Researcher: The target is an alpha/beta fold hydrolase from Actinomycetes, possibly a single domain of the protein. The binder is a 72-residue minibinder.

Target sequence: MAHSFAGVSVPRVLDRLQDRVRHVVFLAAVVPPDGTAVIDGIDPAVRDIVKASIVDGRYVQGPEGAQAMLCNDMDDEQTAWTLEQLVDDSGALLTETVDLSGLRVDVPRTYIRTARDTCYPPELQEASSALVRAGAGSGHVVHMDSGHMPMISAPDRLATLLDSLSAD

Starting binder: SDDADLLAHLANPFQGSRAYALARRLDDGRLRADSREILRVQAPVYREYARTGSSPAEMFRRLREGIRRADQ

Predicted complex (target, then binder):
Amino acid sequence: MAHSFAGVSVPRVLDRLQDRVRHVVFLAAVVPPDGTAVIDGIDPAVRDIVKASIVDGRYVQGPEGAQAMLCNDMDDEQTAWTLEQLVDDSGALLTETVDLSGLRVDVPRTYIRTARDTCYPPELQEASSALVRAGAGSGHVVHMDSGHMPMISAPDRLATLLDSLSAD
Amino acid sequence: SDDADLLAHLANPFQGSRAYALARRLDDGRLRADSREILRVQAPVYREYARTGSSPAEMFRRLREGIRRADQ
């Protein structure tokens, strides 16, 4: 299962590990168009703000912004733990162009859409899921009524969904 | 192995940069378990977290350990 920014790493994993991978699951995963960077798909109105948040090759997020994006479906304890775990991601995740050629590998794939996601919006999730499905053979979309991080906010519902996907 | 760590980092919302670094170094696949077996490892970990209210750090540690055992 690949969550969020880890979506950009999946094409390489499929290209190199295709004989070992039987089903790949994308959870609110970021998959920009082939030959583009993640930052190119960001709303033009906020793109310069996001670029200015890349400091010394690190994407620096403030706690208030992170809470608004990640914690909209969390209680106070879940929110506190999530904000304590924040790291500055590599700016390369935002700025390096992606190679989607590995998505052509004929491995079954499922995109889990997070319906109340305030970090990766519904239109970008639709575009990413379409690229994942168009890559090869078999592709499915399923929905969760959660924010961006259901492994923290709705772990039992995520577990039930993953069991249904691995029963095949 | 680095492949099992890569698969654990893909699922961790705080490890996207480590997953990216490992994916760029991926030479040949040494992963022994299929991805369905690894998905089956993950659901019990999320249920235990839901049941106990343990920390996210403990949940992700157990996830990594479970994936590494399934890779053996």

What is the site like?

Modeller: It is mostly helices and loops. The target offers nonpolar side chains such as M149, M151, I152 and P155, along with charged ones such as R12, R20, D89, E96 and D163. Every structure and binding effect we discuss is computed rather than measured.

Researcher: Take S17R/L26M/L39F/Y46R. Binder S17 hydrogen-bonds to target D89 and S90, L26 rests on V13, R16 and L17, L39 on V25, and Y46 on M1, M151, P155, L158 and L162. Is this tolerated without loss of affinity?

Modeller: No, a large loss is predicted, and the variant has no reliable pose. Putting a charge into the nonpolar pocket around binder position 46 is a plausible cause, but the replacements cannot be separated.

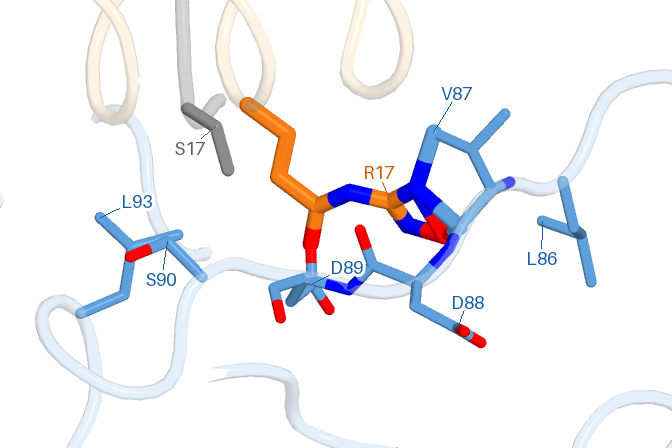
S17R near target D89, S90 and L93, with the old side chain gray, the new one orange and target residues blue. Each close-up shows one of several predicted models, with close polar atoms joined by dashes; the text counts only contacts that most of the models share.

Researcher: Binder A50, in helix 3, sits against target P155 and D156. What does A50M do to complex formation?

Modeller: It is predicted to be disfavoured. The methionine reaches target I152 and keeps P155 but leaves D156. Binder Y49 loses I152 and M59 loses M151, so the longer side chain may displace its neighbours, despite new contacts around binder residues 15 to 17.

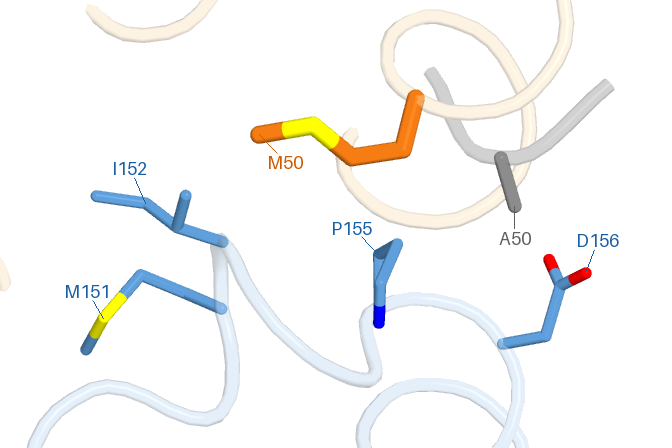
A50M with target M151, I152, P155 and D156.

Researcher: In R24V/D27F/R47N/Y49E, binder R24 starts out paired with target E96, and R47 with D156 and D163. D27's backbone bonds to target R16, and Y49 lies on I152 and P155. Is affinity likely to be gained or lost?

Modeller: Likely lost, by a wide margin, with no convincing placement on the target. Removing the salt-bridging arginines and putting an acid on a nonpolar surface could each contribute.

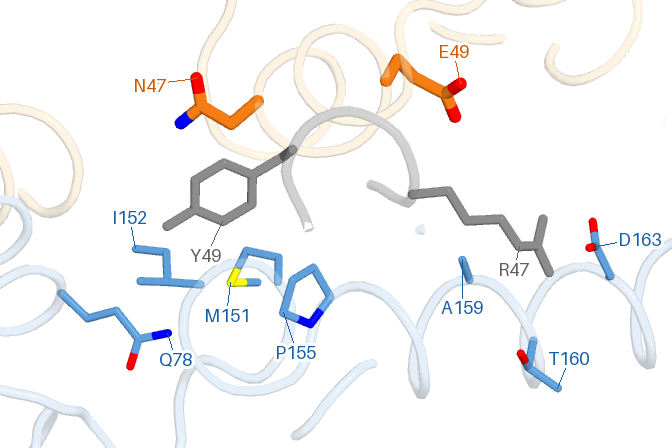
R47N and Y49E near target I152, P155 and D163, with the variant laid onto the earlier design's pose.

Researcher: Consider P13T/S35Q/Y46F/M59I. Binder P13 touches target M149 and M151, S35 bonds to the backbone of R22 and H23, Y46 fills its pocket, and M59 meets M151. How is the thermodynamic favourability of binding affected?

Modeller: It goes down sharply in the prediction, and the pose is uncertain. Glutamine may be too long to copy serine's hydrogen bonds, and the packing around target M151 may suffer, but no single replacement can be blamed.

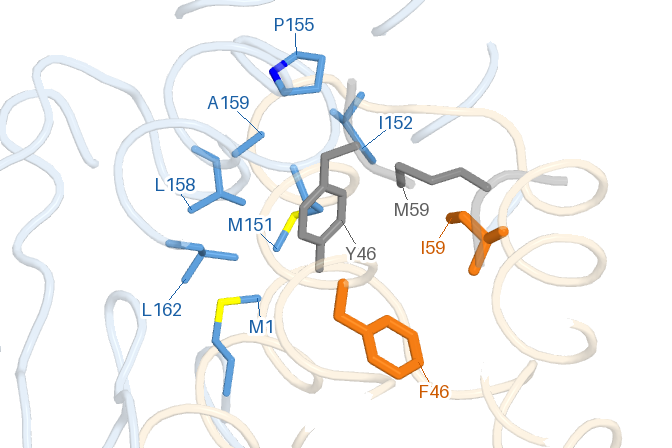
Y46F and M59I near target M1, M151 and P155, with the variant laid onto the earlier design's pose.

Researcher: Binder G16, in helix 2, only grazes target L93. Would G16A give a stronger or weaker binder?

Modeller: Stronger, as modelled, and it becomes the current lead. The new methyl group nestles against target F5 and A6. It probably fills a small nonpolar gap, and alanine also favours a helix more than glycine does.

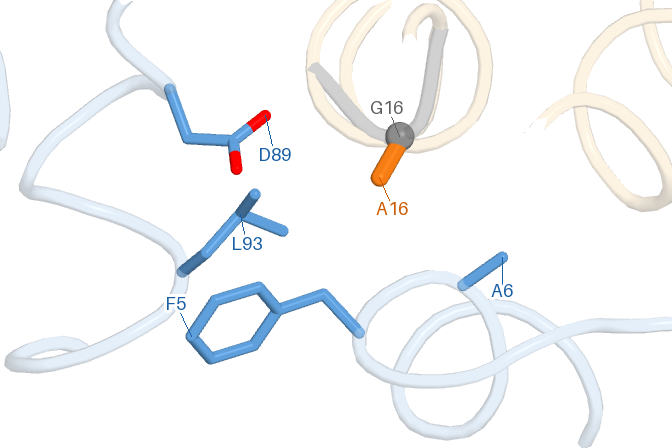
G16A with target F5, A6, D89 and L93.

Researcher: I'm deciding whether to order M59F. Binder M59, in helix 4, leans on target M151. Does the variant bind better or worse than the current lead?

Modeller: Much worse, by the prediction. The phenylalanine makes no lasting contact with the target. Elsewhere, binder Q15 and A16 gain contacts while L10, A11 and S17 lose some. A rigid ring may not fit where flexible methionine does, shifting the binder.

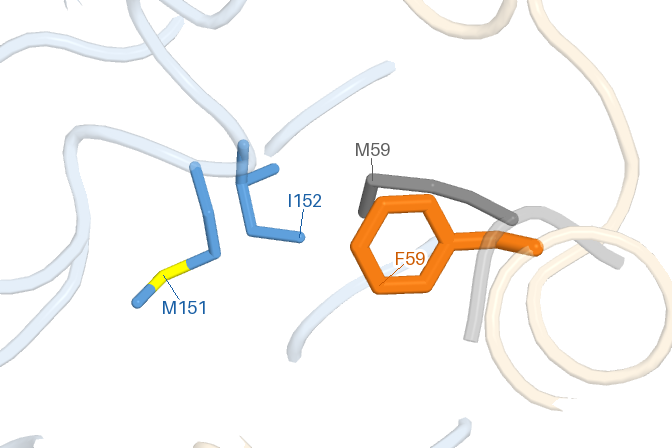
M59F with target M151 and I152.

Researcher: Is P13S/Y20F/A23L/L31F tolerated? Binder P13 touches target H3, M149 and M151. Y20 lies on V8 and L93 and hydrogen-bonds to E96, while A23 and L31 pack against target R12 and R20 respectively and bond to them through the backbone.

Modeller: No, predicted affinity falls steeply and no dependable pose emerges. Phenylalanine at binder position 20 lacks the hydroxyl for that hydrogen bond, and leucine at 23 may crowd target R12. Neither effect is isolated here.

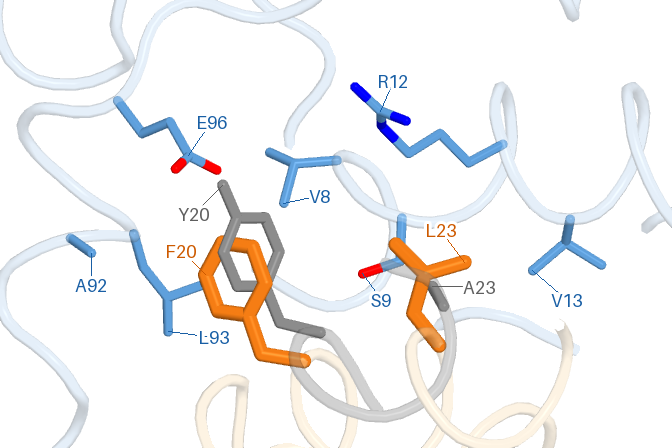
Y20F and A23L near target V8, R12, L93 and E96.

Researcher: Binder A19, in helix 2, just brushes target S9. Predict the outcome of A19T for complex formation.

Modeller: It is predicted to be strongly disfavoured. The threonine only skims target A6 and S9, while binder L10 loses A6 and A16 loses F5. A side chain branched so near the backbone suits helices poorly and may push this one off the target.

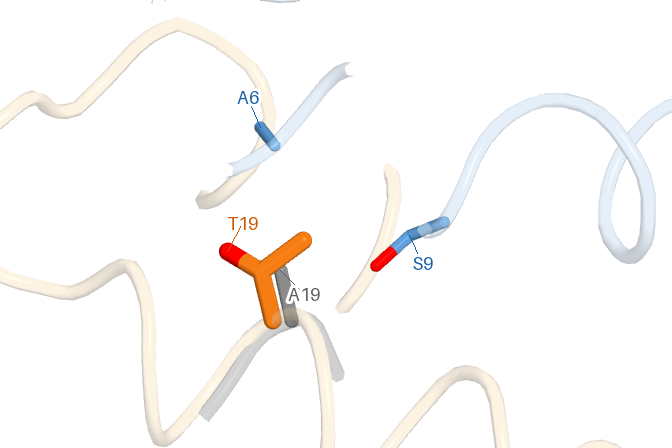
A19T with target A6 and S9.

Researcher: Assess S17G/R32K/Q42E/Y46F. Binder S17 bonds to target D89 and S90, R32 has slight contact with R20, and Q42 with M1 and L162. Y46 occupies the pocket lined by target M1, M151, P155, L158 and L162.

Modeller: It is likely to gain affinity, and becomes the current lead with G16A retained. Binder G17 bonds to target D89 through its backbone, K32 stays peripheral, E42 bonds to the backbone of target M1, and F46 keeps the same pocket partners. Binder D34 also reaches target R20.

The new hydrogen bond from E42, or removing a hydroxyl from a greasy pocket, could explain the gain, though neither is isolated. Y46F also appears in a variant that fares badly, which suggests the accompanying replacements cause that loss.

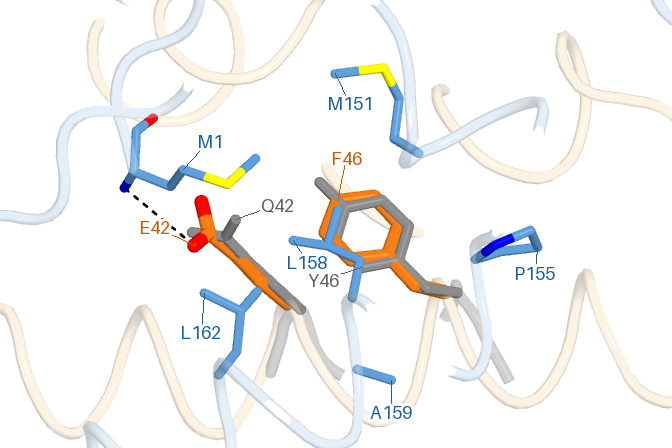
Y46F and Q42E with target M1, M151, P155, L158 and L162.

Researcher: Binder D28, in a loop, hardly touches target R16. How does D28P affect the favourability of binding?

Modeller: It is computed to go down. Proline is just as distant from target R16, and binder F14 exchanges target I152 for L86. The contacts explain little, though proline may constrain the loop awkwardly.

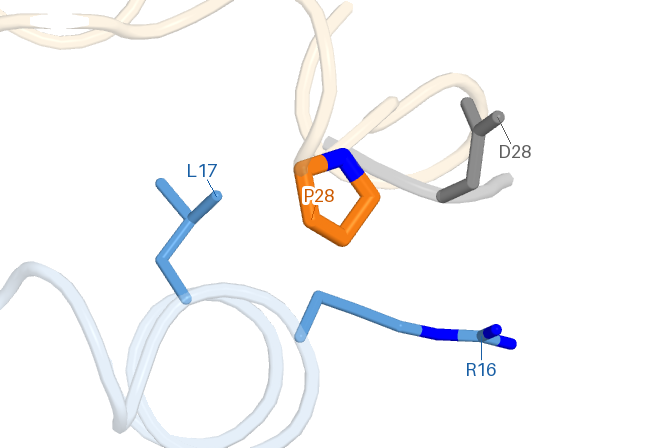
D28P near target R16 and L17, with the old binder laid onto the new pose.

Researcher: Binder Y20 covers target V8 and L93 and hydrogen-bonds to E96. Would you call Y20R stronger or weaker?

Modeller: Far weaker, as predicted. The arginine forms a salt bridge with target E96 and keeps L93, but loses V8. Binder F14 and D34 also lose target I152 and R20 respectively. An exposed charge pair apparently cannot make up for the ring's packing.

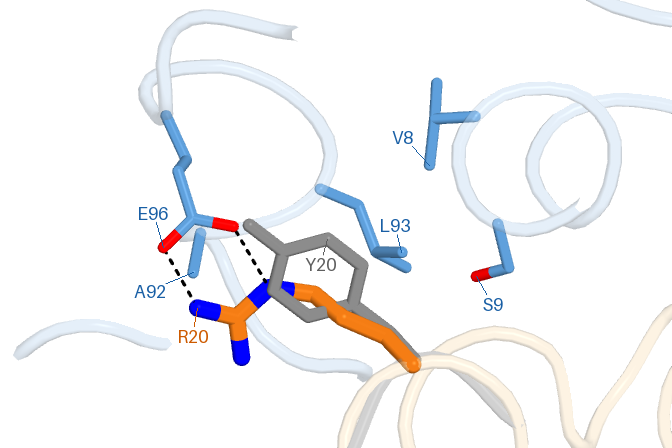
Y20R with target V8, L93 and E96.

Researcher: Should I order P13K/F14Y/A19V/F46I? Binder P13 meets target M149 and M151, and F14 sits among W81, T82, Q85, M149 and I152. A19 is just within reach of target S9, and F46 fills its pocket.

Modeller: Binding is predicted to be much worse, with no trustworthy pose. The variant adds charge and polarity to a largely nonpolar patch and removes the ring at binder position 46. Valine at 19 is also branched like threonine. Any of these could matter.

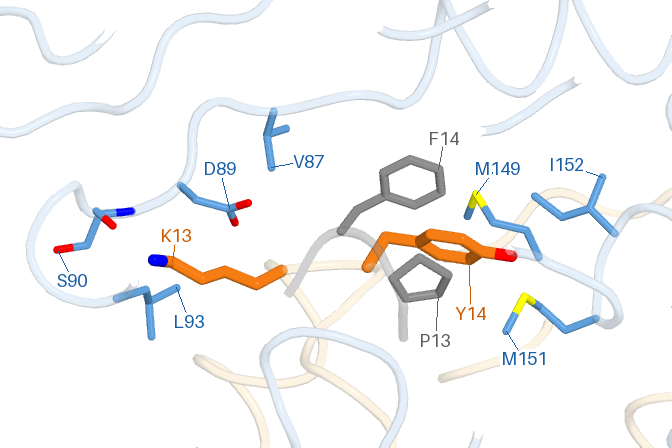
F14Y and P13K near target M149, M151 and I152.

Researcher: Binder L6 packs against target V13, L39 against V25 and S166, A43 against A159, and Y49 against I152 and P155. Is L6D/L39Y/A43L/Y49F tolerated?

Modeller: No, a heavy loss of affinity is expected, and the binder has no clear placement. Aspartate is a poor partner for target V13, and extra bulk at binder positions 39 and 43 may hold helix 3 away. Their separate effects are unknown.

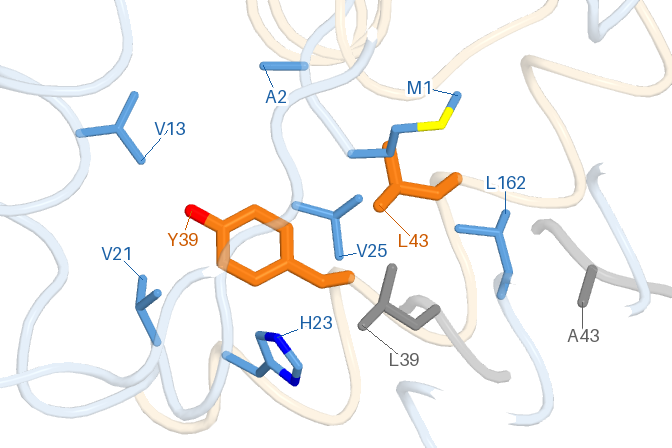
L39Y and A43L near target V21, V25 and L162, with the variant laid onto the earlier design's pose.

Researcher: Binder R30, in a loop, makes only glancing contact with target L17. What does R30S mean for complex formation?

Modeller: It is predicted to be disfavoured. Serine has no persistent target contact, but so small a change hardly explains the result. The arginine might help shape the binder's own loop.

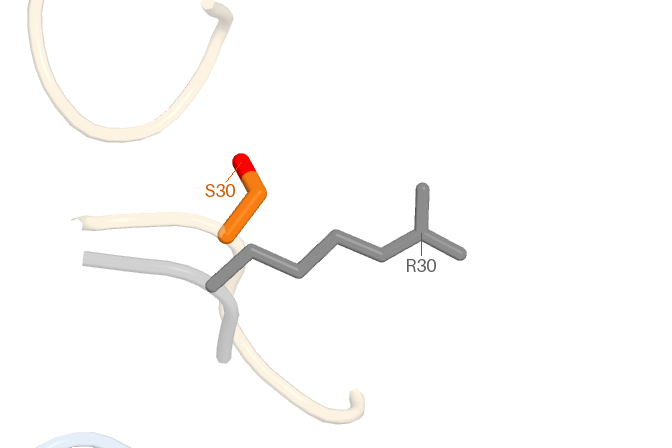
R30S, with no target residue close enough to be drawn.

Researcher: Would D3A/A16G/Y20R/E42T gain or lose affinity? Binder D3 grazes target L17, A16 rests on F5 and A6, Y20 meets V8, L93 and E96, and E42 bonds to the backbone of M1.

Modeller: It is likely to lose a great deal. Binder A3 now packs against target L17, G16 bonds to D89, and R20 pairs with E96. However, G16 leaves target F5 and A6, T42 loses the M1 bond, and binder D34, R36 and R40 all lose contacts. The result fits the penalty for Y20R alone and the reversal of G16A, though their shares are unclear.

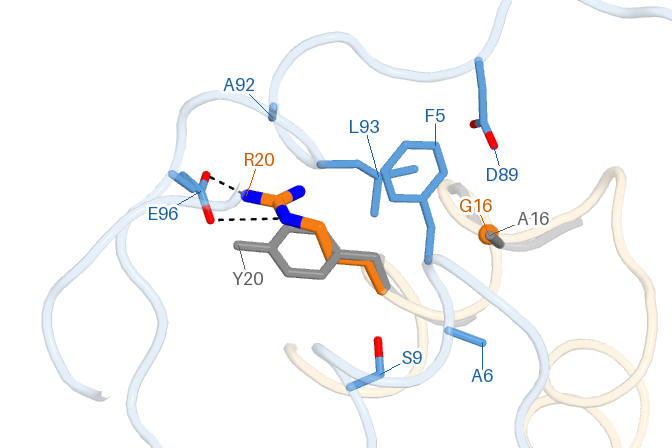
Y20R and A16G with target F5, A6, D89, L93 and E96.

Researcher: Binder A57, in helix 4, lies against target W81. How does A57D affect the favourability of binding?

Modeller: It is essentially unaffected in the prediction, so the current lead stays. The aspartate keeps the contact with target W81 and adds a hydrogen bond to it, while other contacts are traded elsewhere. The cost of taking water away from the charge may offset that bond.

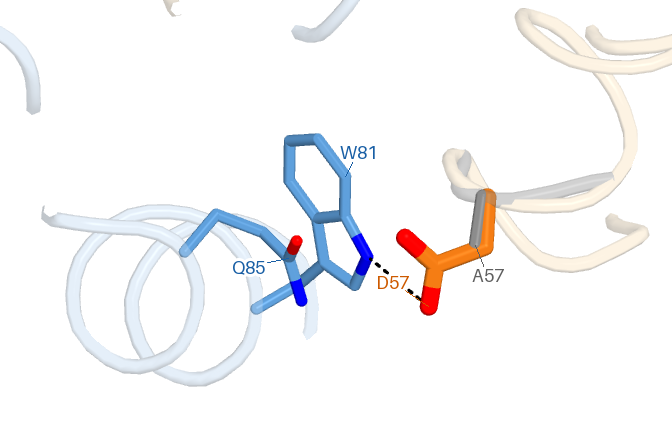
A57D with target W81 and Q85.

Researcher: Binder R40, in helix 3, bonds to the backbone of target S166 and forms a salt bridge with D168. Is R40N stronger or weaker?

Modeller: Weaker, as computed. Asparagine still hydrogen-bonds to target S166, but the salt bridge is gone, and binder F14 loses target I152. Arginine's reach and charge seem to suit this acidic edge.

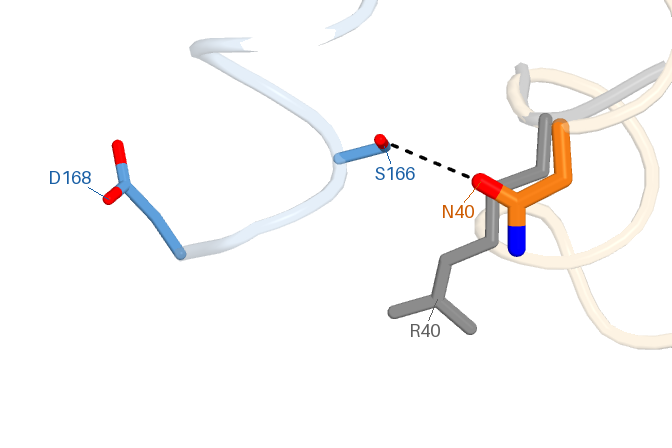
R40N with target S166 and D168.

Researcher: And if I order A57W, replacing the binder alanine that touches target W81, do I get better or worse binding?

Modeller: Worse, according to the prediction. The tryptophan meets target W81 but finds no further partner. Binder D27 gains a salt bridge with target R16, while L26 loses V13 and E42 loses its M1 bond. Since aspartate is tolerated here, the ring's bulk may be shifting the pose.

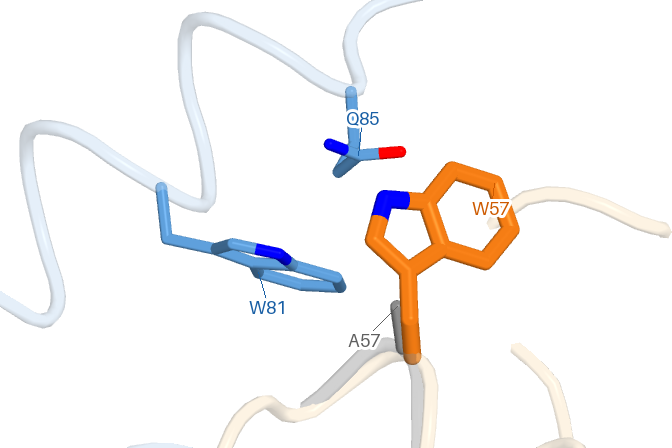
A57W with target W81 and Q85.

Researcher: Which design is best overall?

Modeller: The one carrying G16A/S17G/R32K/Q42E/Y46F. It is predicted to bind far better than the start, with a confidently modelled interface.

Final binder: SDDADLLAHLANPFQAGRAYALARRLDDGRLKADSREILRVEAPVFREYARTGSSPAEMFRRLREGIRRADQ

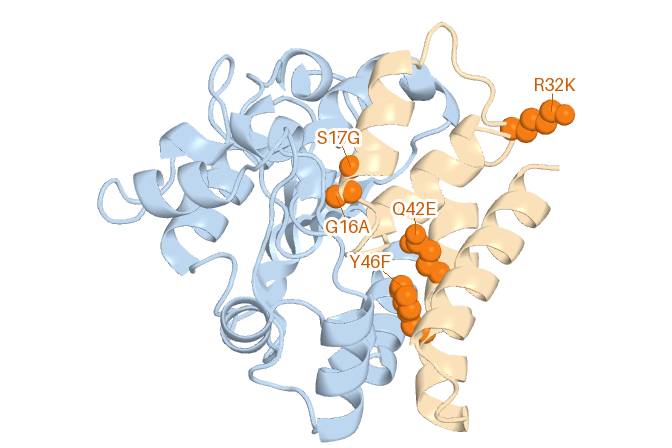
The whole final complex, with the target pale blue, the binder pale orange and the side chains that differ from the start as orange spheres.

Researcher: What does this target want from a binder?

Modeller: The predictions favour closely fitted nonpolar packing with polar contacts around it. On the binder, they favour alanine at 16 against target F5 and A6, tyrosine at 20 across V8, L93 and E96, methionine at 59 on M151, and arginine at 40 beside D168. Alanine is also preferred to the larger residues tried at 19 and 50.

Binder P13, F14 and F46 carry much of the modelled packing, E42 bonds to target M1, and R24 and R47 pair with target acids, although these are only ever changed in groups.

The predictions argue against branching at binder position 19, large rings at 57 and 59, arginine at 20, proline at 28 and serine at 30. An added hydrogen bond or salt bridge is not enough by itself, and even a residue that scarcely touches the target can matter.